Interviewer: The target is an IDEAL domain-containing protein from Bacillaceae: MMINLYAQWCVNHEIDAVKLYKQAYPSQQDNELLVSIIDDTEKNSLQVNTDTLLQVLQLFGNDDLAFEVSQAALKQK

The starting nanobody, numbered sequentially along its chain, is: QVQLVESGGGLVQAGGSLRLSCAASGRIFSAILMGWFRQAPGKERESVAAINTTGGGTHYADSVKGRFTISRDNSKNTVYLQMNSLKPEDTAVYYCAAVVLLEGGSEEVNVYWGQGTQVTVSS

Folding the sequences together gives this model.
């Protein structure tokens, strides 16, 4: 569930979800589930604003990914 | 559009138990995630526990693992937090949060928060 929201946010903002995920968790192996979810994700089929995603990530204890998402969002403008 | 109402807070002695409830009402298609945060005076708000739609995906803060249990009743859009073996360090305002997809064809995911319920654990 959480990874689907993360992928949707990345696709909506044209951010490389695999690369950003690797920045948050550099010691983890490639996530084939994430890749398959991205491939099935249609841009803007679900609207996920950045604040919503950050709260979800924090709720599930993914503070490292939340930090990377916040930094990526700042670079968007 | 969506209201979250917490209940079950109060004053309890160390070692005691409390059960928090949070009921979501409104035009809800799906409550994708529900969970609890807490904030003690002078501290940043921290996550406590979260649960996904099916109940199979849970998360707990390290400080509460083994003492707190989150559960939900999807027929009532209600989440529960069973808090056992309470310590003075658990004293905080506890906030319910829900990640909701609204009824009525909206394709937007939103987060809603409750007003908070005070939990005080005396030594």
């Amino acid at each position: 569930m959480m990874i689907n929201l993360y992928a949707q946010w990345c696709v909506n903002h044209e951010i490389d979800a695999v690369k950003l995920y690797k920045q948050a968790y550099p010691s983890q192996q490639d996530n084939e589930l994430l890749v398959s979810i991205i491939d099935d994700t249609e841009k803007n089929s679900l609207q996920v604003n950045t604040d919503t995603l950050l709260q979800v990530l924090q709720l599930f204890g993914n503070d490292d990914l939340a930090f990377e998402v916040s930094q990526a969002a700042l670079k968007q403008k | 559009q969506v209201q979250l109402v917490e209940s079950g807070g109060g004053l309890v002695q160390a070692g005691g138990s409390l059960r928090l409830s949070c009921a979501a009402s409104g035009r809800i298609f799906s409550a994708i995630l529900m969970g609890w945060f807490r904030q003690a005076p002078g501290k940043e708000r921290e996550s406590v526990a979260a649960i996904n739609t099916t109940g199979g995906g849970t998360h707990y803060a390290d400080s509460v693992k083994g003492r707190f249990t989150i559960s939900r009743d999807n027929s009532k859009n209600t989440v529960y937090l069973q808090m056992n073996s309470l310590k003075p360090e658990d004293t905080a305002v506890y906030y319910c949060a829900a990640v909701v997809l609204l009824e009525g064809g909206s394709e937007e995911v939103n987060v809603y928060w409750g007003q908070g319920t005070q939990v005080t654990v005396s030594s």

Designer: All structures and effects on binding here come from computation rather than measurement.

Interviewer: What does H59->Y do in the binder's CDR2?

Designer: Predicted binding is about the same, so the starting design remains the parent. The histidine rests against target F60 and G61, but the variant cannot be placed reliably enough to compare contacts.

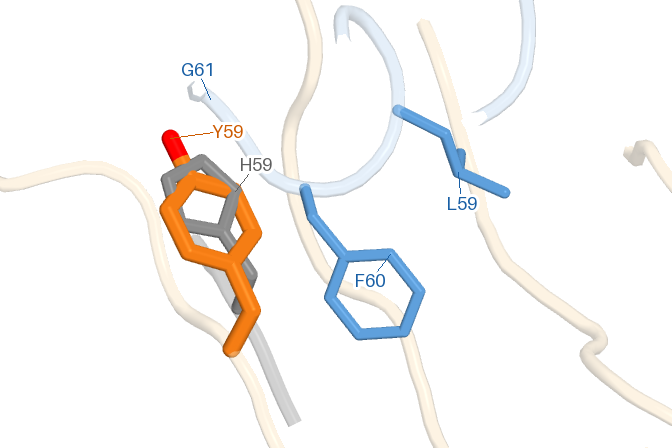
H59->Y near target L59, F60 and G61, with the old side chain gray, the new one orange and target residues blue. In every panel, a dashed line is a polar contact in that particular model; only those that persist from model to model count as bonds in the text.

Interviewer: And V111->I, in CDR3?

Designer: This variant is predicted to bind more tightly and becomes the parent. Both side chains contact target T52 and Q55; isoleucine's extra carbon may fill that space more fully.

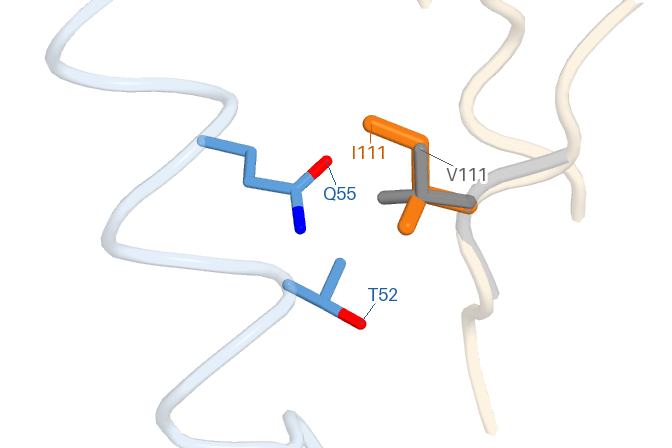
V111->I beside target T52 and Q55.

Interviewer: What about G35->P + E107->H + V109->P + I111->L, spanning CDR1 and CDR3?

Designer: The set is computed to be strongly unfavorable, with no dependable pose. In the parent, binder E107 and V109 form backbone hydrogen bonds with target Q47. Proline lacks an amide hydrogen, so V109->P could break that pairing, though the other mutations may contribute.

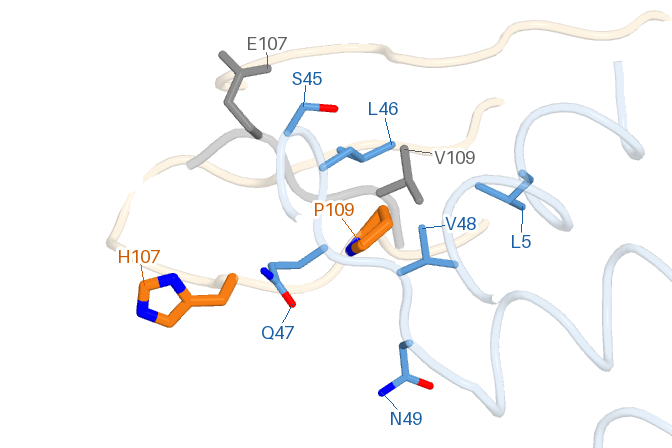
V109->P + E107->H with target L5 and S45 through N49.

Interviewer: How does G57->T + E107->S fare?

Designer: It is computed to be neutral, and the parent stays. Binder position 57, in CDR2, only grazes target F60 either way. Serine keeps the backbone bond to target Q47, which suggests that glutamate's charge is dispensable.

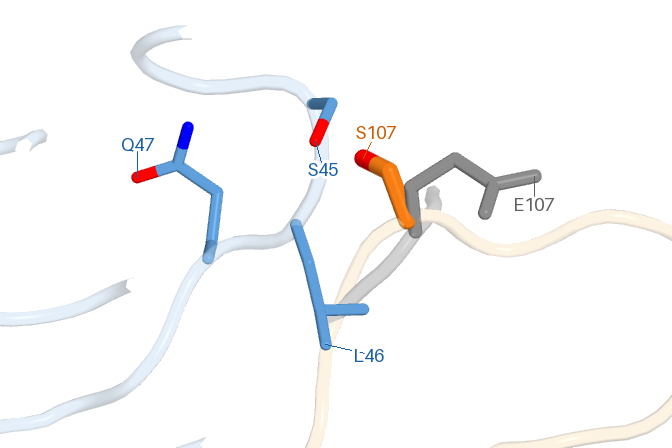
E107->S beside target S45, L46 and Q47.

Interviewer: What happens with A50->F + V99->S + E108->D + I111->T?

Designer: Binding is predicted to be far weaker, and the pose is uncertain. The parent's A50, in CDR2, sits against target L59 and F60, while its CDR3 residues V99, E108 and I111 meet target V56, Q47 and the T52/Q55 pair, respectively. Phenylalanine may crowd the patch, and serine and threonine sacrifice nonpolar surface, but these effects cannot be separated.

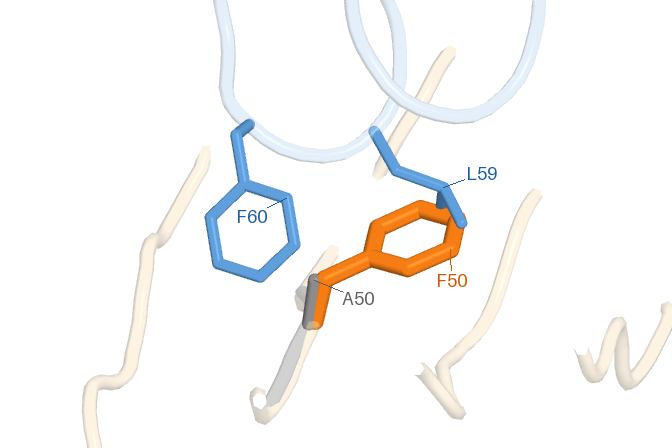
A50->F near target L59 and F60, with the variant laid onto the parent's pose.

Interviewer: And G57->Q alone?

Designer: Predicted binding hardly moves, so glycine stays. Glutamine brushes target M1 as well as F60, and binder F37 picks up target Q58, without evident benefit.

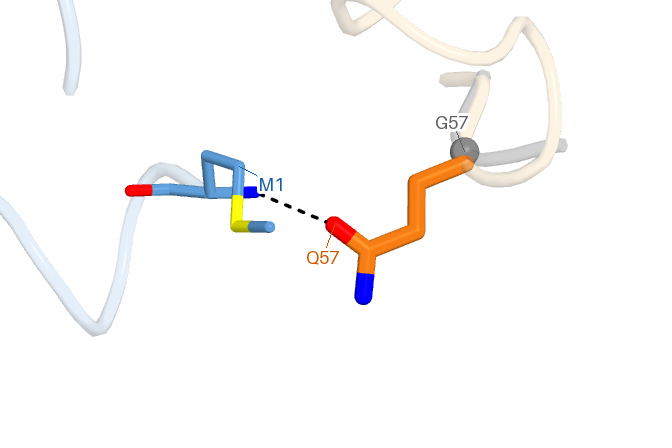
G57->Q beside target M1.

Interviewer: What of L33->F + A50->N, in CDR1 and CDR2?

Designer: The pair is computed to be very unfavorable and yields no trustworthy pose. In the parent, these residues together cover target V56, L59 and F60. A bulkier ring or a polar amide could each suit that hydrophobic patch poorly.

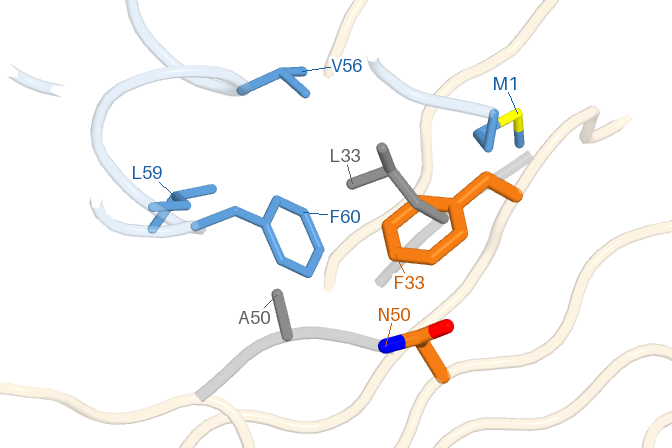
L33->F + A50->N with target M1, V56, L59 and F60.

Interviewer: How about E107->P + E108->H?

Designer: It is predicted to bind more tightly, and both mutations carry forward. The contacts don't explain why: binder position 107 still bonds to the backbone of target Q47, and 108 still leans on that residue. Proline can accept a hydrogen bond through its carbonyl and may stiffen the loop, but losing the negative charges could also matter.

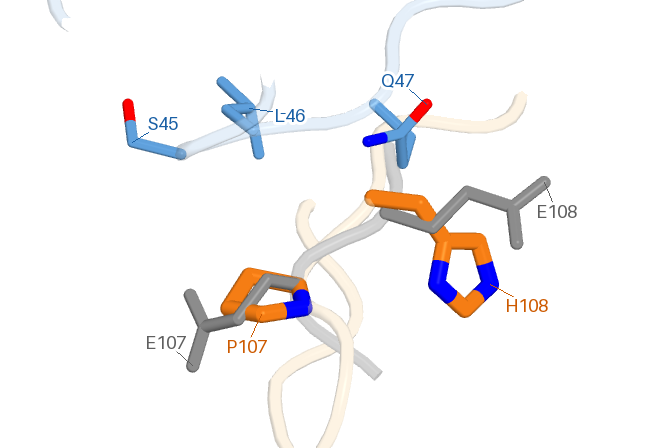
E107->P + E108->H beside target S45, L46 and Q47.

Interviewer: What does H59->I + I111->L give?

Designer: Weaker predicted binding. In this parent, H59 bonds to the backbone of target L59 and contacts F60, whereas isoleucine merely skims target M2. Leucine at 111 keeps target Q55 but loses T52. The binder's framework also loses hydrogen bonds, from R45 to target Q55 and from S47 to target Q58. Either mutation could be responsible.

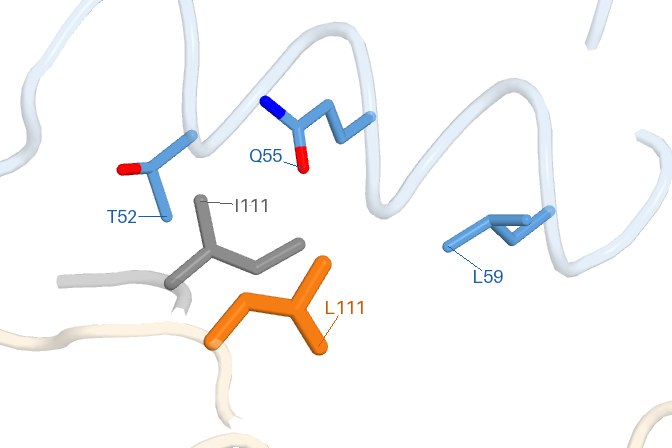
I111->L with target T52, Q55 and L59.

Interviewer: And P107->D + V109->P?

Designer: This variant is predicted to bind far more weakly and has no reliable placement. The parent's V109 lies against target L46 and pairs with the Q47 backbone. Proline may again disrupt that pairing, although removing binder P107 confounds the comparison.

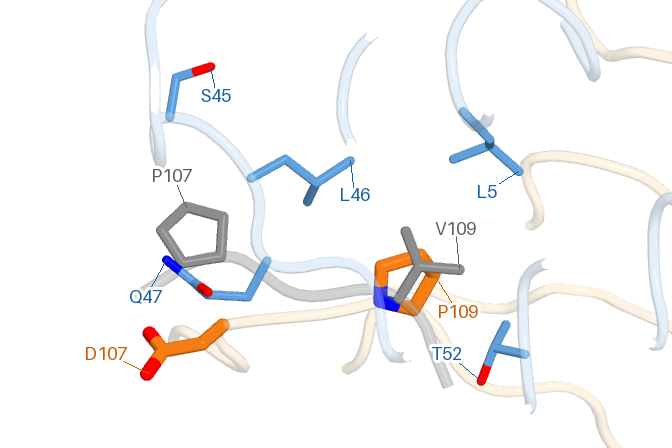
P107->D + V109->P near target L5, L46, Q47 and T52.

Interviewer: What comes of L33->F + P107->F + N110->Y + I111->Q?

Designer: The combination is computed to be unfavorable, and the nanobody docks differently. Binder residue 33 leaves target V56 and F60 for F67 and S70, while 107 trades its bond with target Q47 for packing against T50 and L54. Binder Y110 grazes target Q71 and L74, and Q111 finds no steady partner. The new contacts apparently fail to replace the old ones.

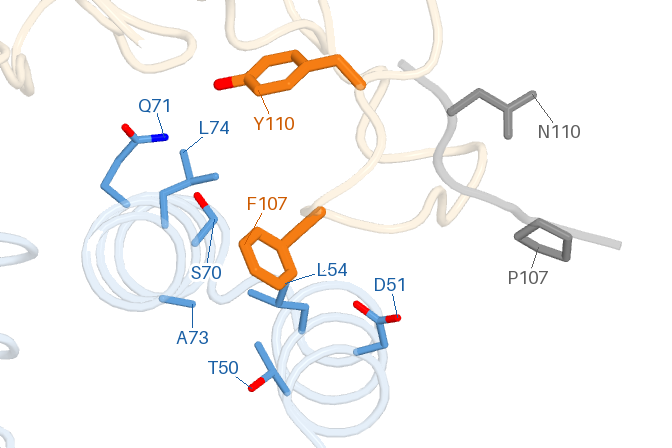
P107->F + N110->Y near target T50, L54, Q71 and L74, with the parent laid onto the variant's pose.

Interviewer: How does P107->D + V109->F compare with the parent?

Designer: Much weaker binding is predicted, with the pose unresolved. Both residues that pair with target Q47 are replaced. Phenylalanine retains its amide hydrogen but may be too large beside target L46. However, P107->D is shared with the earlier pair and could account for both results.

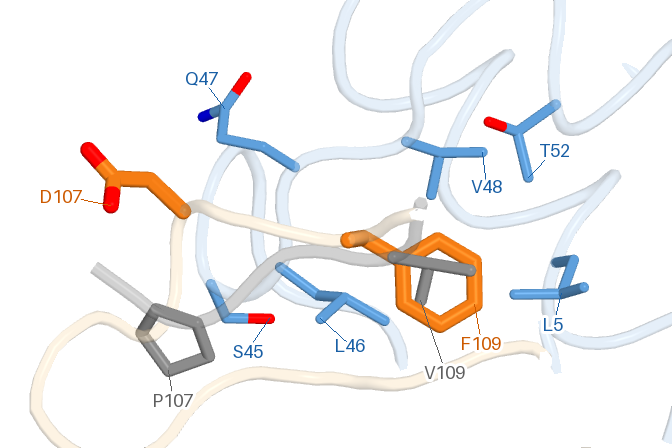
P107->D + V109->F near target L5, L46, Q47 and V48.

Interviewer: What does H59->Y do on the present parent?

Designer: Here it is computed to be favorable, and it is kept. Tyrosine gives up histidine's bond to the target L59 backbone but covers G61 as well as F60. Binder L33, F37 and V109 gain target M1, Q58 and V48, respectively, while binder R45 loses its bond to target Q55. The same mutation is neutral in the starting design, so its value seems to depend on the CDR3 changes.

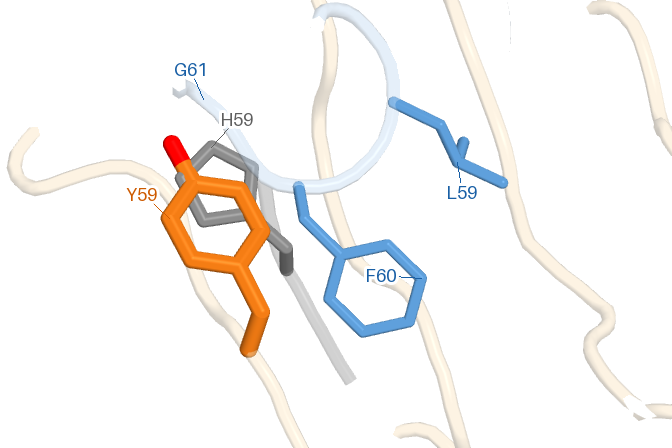
H59->Y with target L59, F60 and G61.

Interviewer: And I111->S?

Designer: That variant is predicted to bind more weakly. Serine forms a hydrogen bond to target Q55, but isoleucine's packing against T52 and Q55 disappears, as does binder W113's bond to Q55. Binder L33 regains target V56, apparently too little to compensate. Nonpolar bulk seems worth more at 111 than a new polar contact.

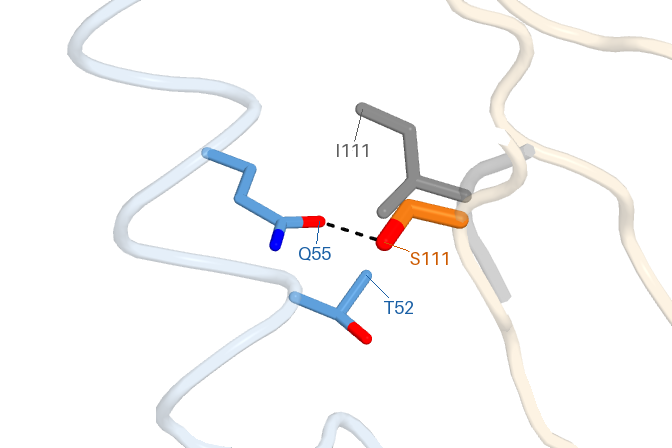
I111->S beside target T52 and Q55.

Interviewer: What about N52->T + P107->N, in CDR2 and CDR3?

Designer: Together they are computed to be unfavorable. Binder position 52 goes from grazing target M1 to resting on F60, and N107 preserves the bond to target Q47. Binder Y59 gains target L59, while V109 loses target V48. These contacts give no clear cause, though losing proline's rigidity is a possibility.

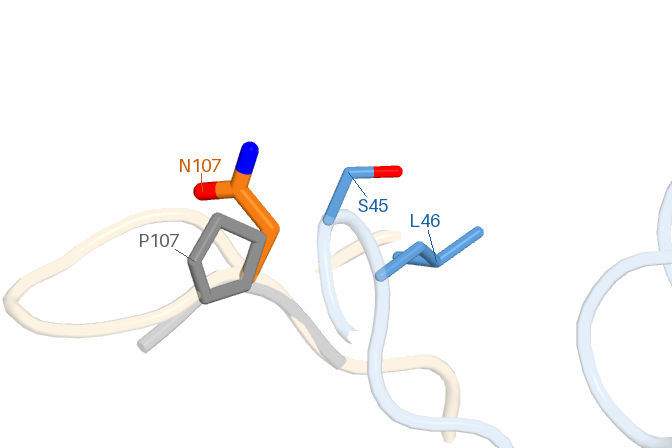
P107->N beside target S45 and L46.

Interviewer: How does L33->A + I51->V turn out?

Designer: Tighter binding is predicted, making this the parent. Alanine keeps target F60 and releases M1, while position 51, in CDR2, hardly reaches F60 before or after. Binder V109 shifts from target V48 to L5, and W113 stops packing against target Q55. Smaller side chains may let the nanobody settle differently, but neither mutation is tested alone.

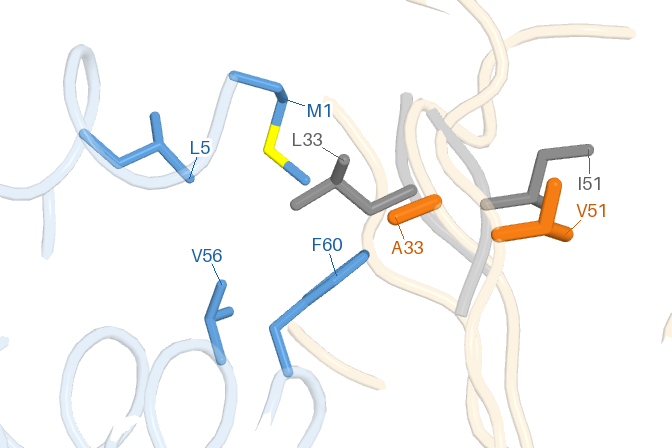
L33->A + I51->V with target M1, L5, V56 and F60.

Interviewer: And N110->K, in CDR3?

Designer: Computed binding is essentially unchanged, so asparagine stays. Either residue only skirts target T52, and binder W113 regains its packing against target Q55 to no clear effect.

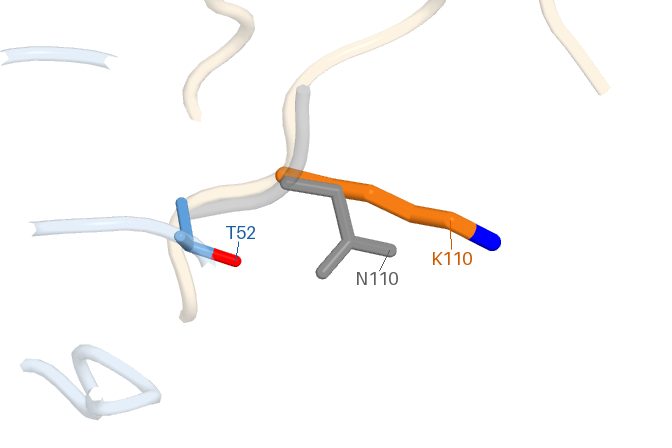
N110->K beside target T52.

Interviewer: What follows from I32->R + N52->I + T54->S + L101->Y, across all three CDRs?

Designer: The variant is predicted to bind more tightly and becomes the parent. Binder position 52 exchanges target M1 for M2 and F60. Y101 lies against target L5 and L46, where leucine only brushed L46, and binder V109 moves from L46 to V48. Meanwhile, binder position 32 gives up target M1 and L5 for a faint touch on M2, and 54 loses its marginal contact. The hydrophobic packing at 52 and 101 plausibly outweighs those losses, though the credit belongs to the set.

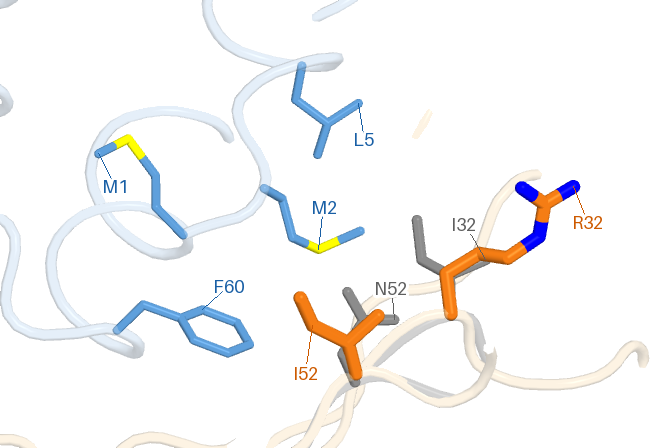
I32->R + N52->I with target M1, M2, L5 and F60.

Interviewer: What about A33->V + I52->F + Y59->L + Y101->N?

Designer: This is computed to be highly unfavorable, leaving no credible pose. The parent's A33, I52 and Y59 all meet target F60, so reshaping them together may spoil the fit. Asparagine at 101 also removes the ring that covers target L5 and L46.

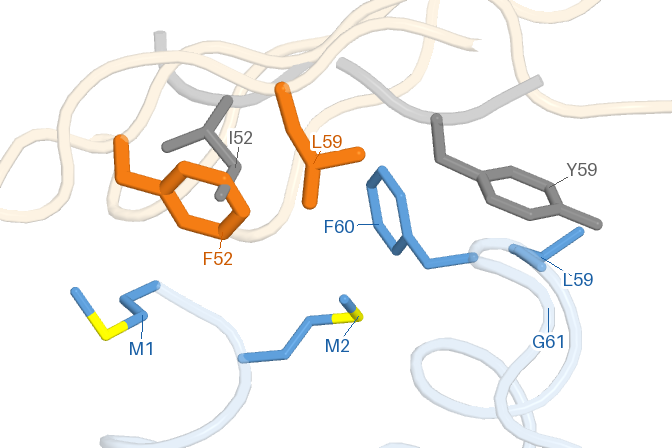
I52->F + Y59->L near target M1, M2, L59, F60 and G61.

Interviewer: Which design comes out best overall?

Designer: The one carrying I32->R + L33->A + I51->V + N52->I + T54->S + H59->Y + L101->Y + E107->P + E108->H + V111->I. It is predicted to bind far more tightly than the start, with a confidently modelled interface.

Its sequence is: QVQLVESGGGLVQAGGSLRLSCAASGRIFSARAMGWFRQAPGKERESVAAVITSGGGTYYADSVKGRFTISRDNSKNTVYLQMNSLKPEDTAVYYCAAVVYLEGGSPHVNIYWGQGTQVTVSS

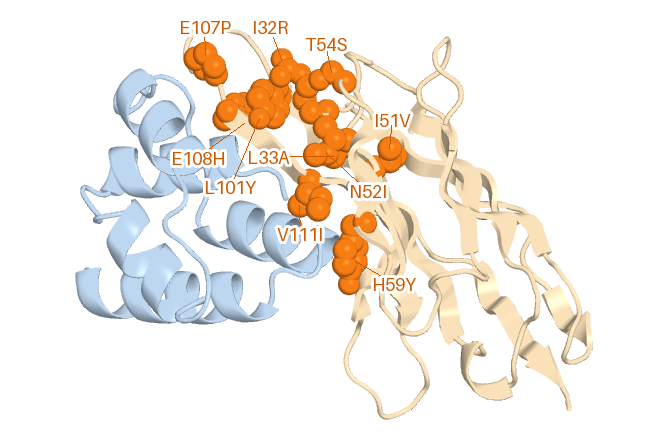
The final complex, with the target pale blue, the binder pale orange and side chains that differ from the start as orange spheres.

Interviewer: What does this target want from a binder?

Designer: The predictions favor close, largely nonpolar cover for the target helix bearing V56, L59 and F60. The binder surrounds F60 with small A33 and A50, aliphatic I52 and aromatic Y59, and sets V99 against V56. Its framework helps too: F37 contacts target Q58 and L59, S47 bonds to the L59 backbone, and W113 bonds to Q55. Beside Q55, binder position 111 does better with isoleucine than with valine or serine.

They also favor backbone pairing with target Q47 through binder P107 and V109, with H108 alongside, and hydrophobic cover for target L5, L46 and V48 from binder Y101 and V109.

They disfavor serine at binder position 111 and combinations that put proline or phenylalanine at 109, aspartate at 107, phenylalanine at 33, or a bulky or polar residue at 50, although individual blame within those combinations remains uncertain. The mutations tried alone at the binder's peripheral positions 57 and 110 bring no predicted gain.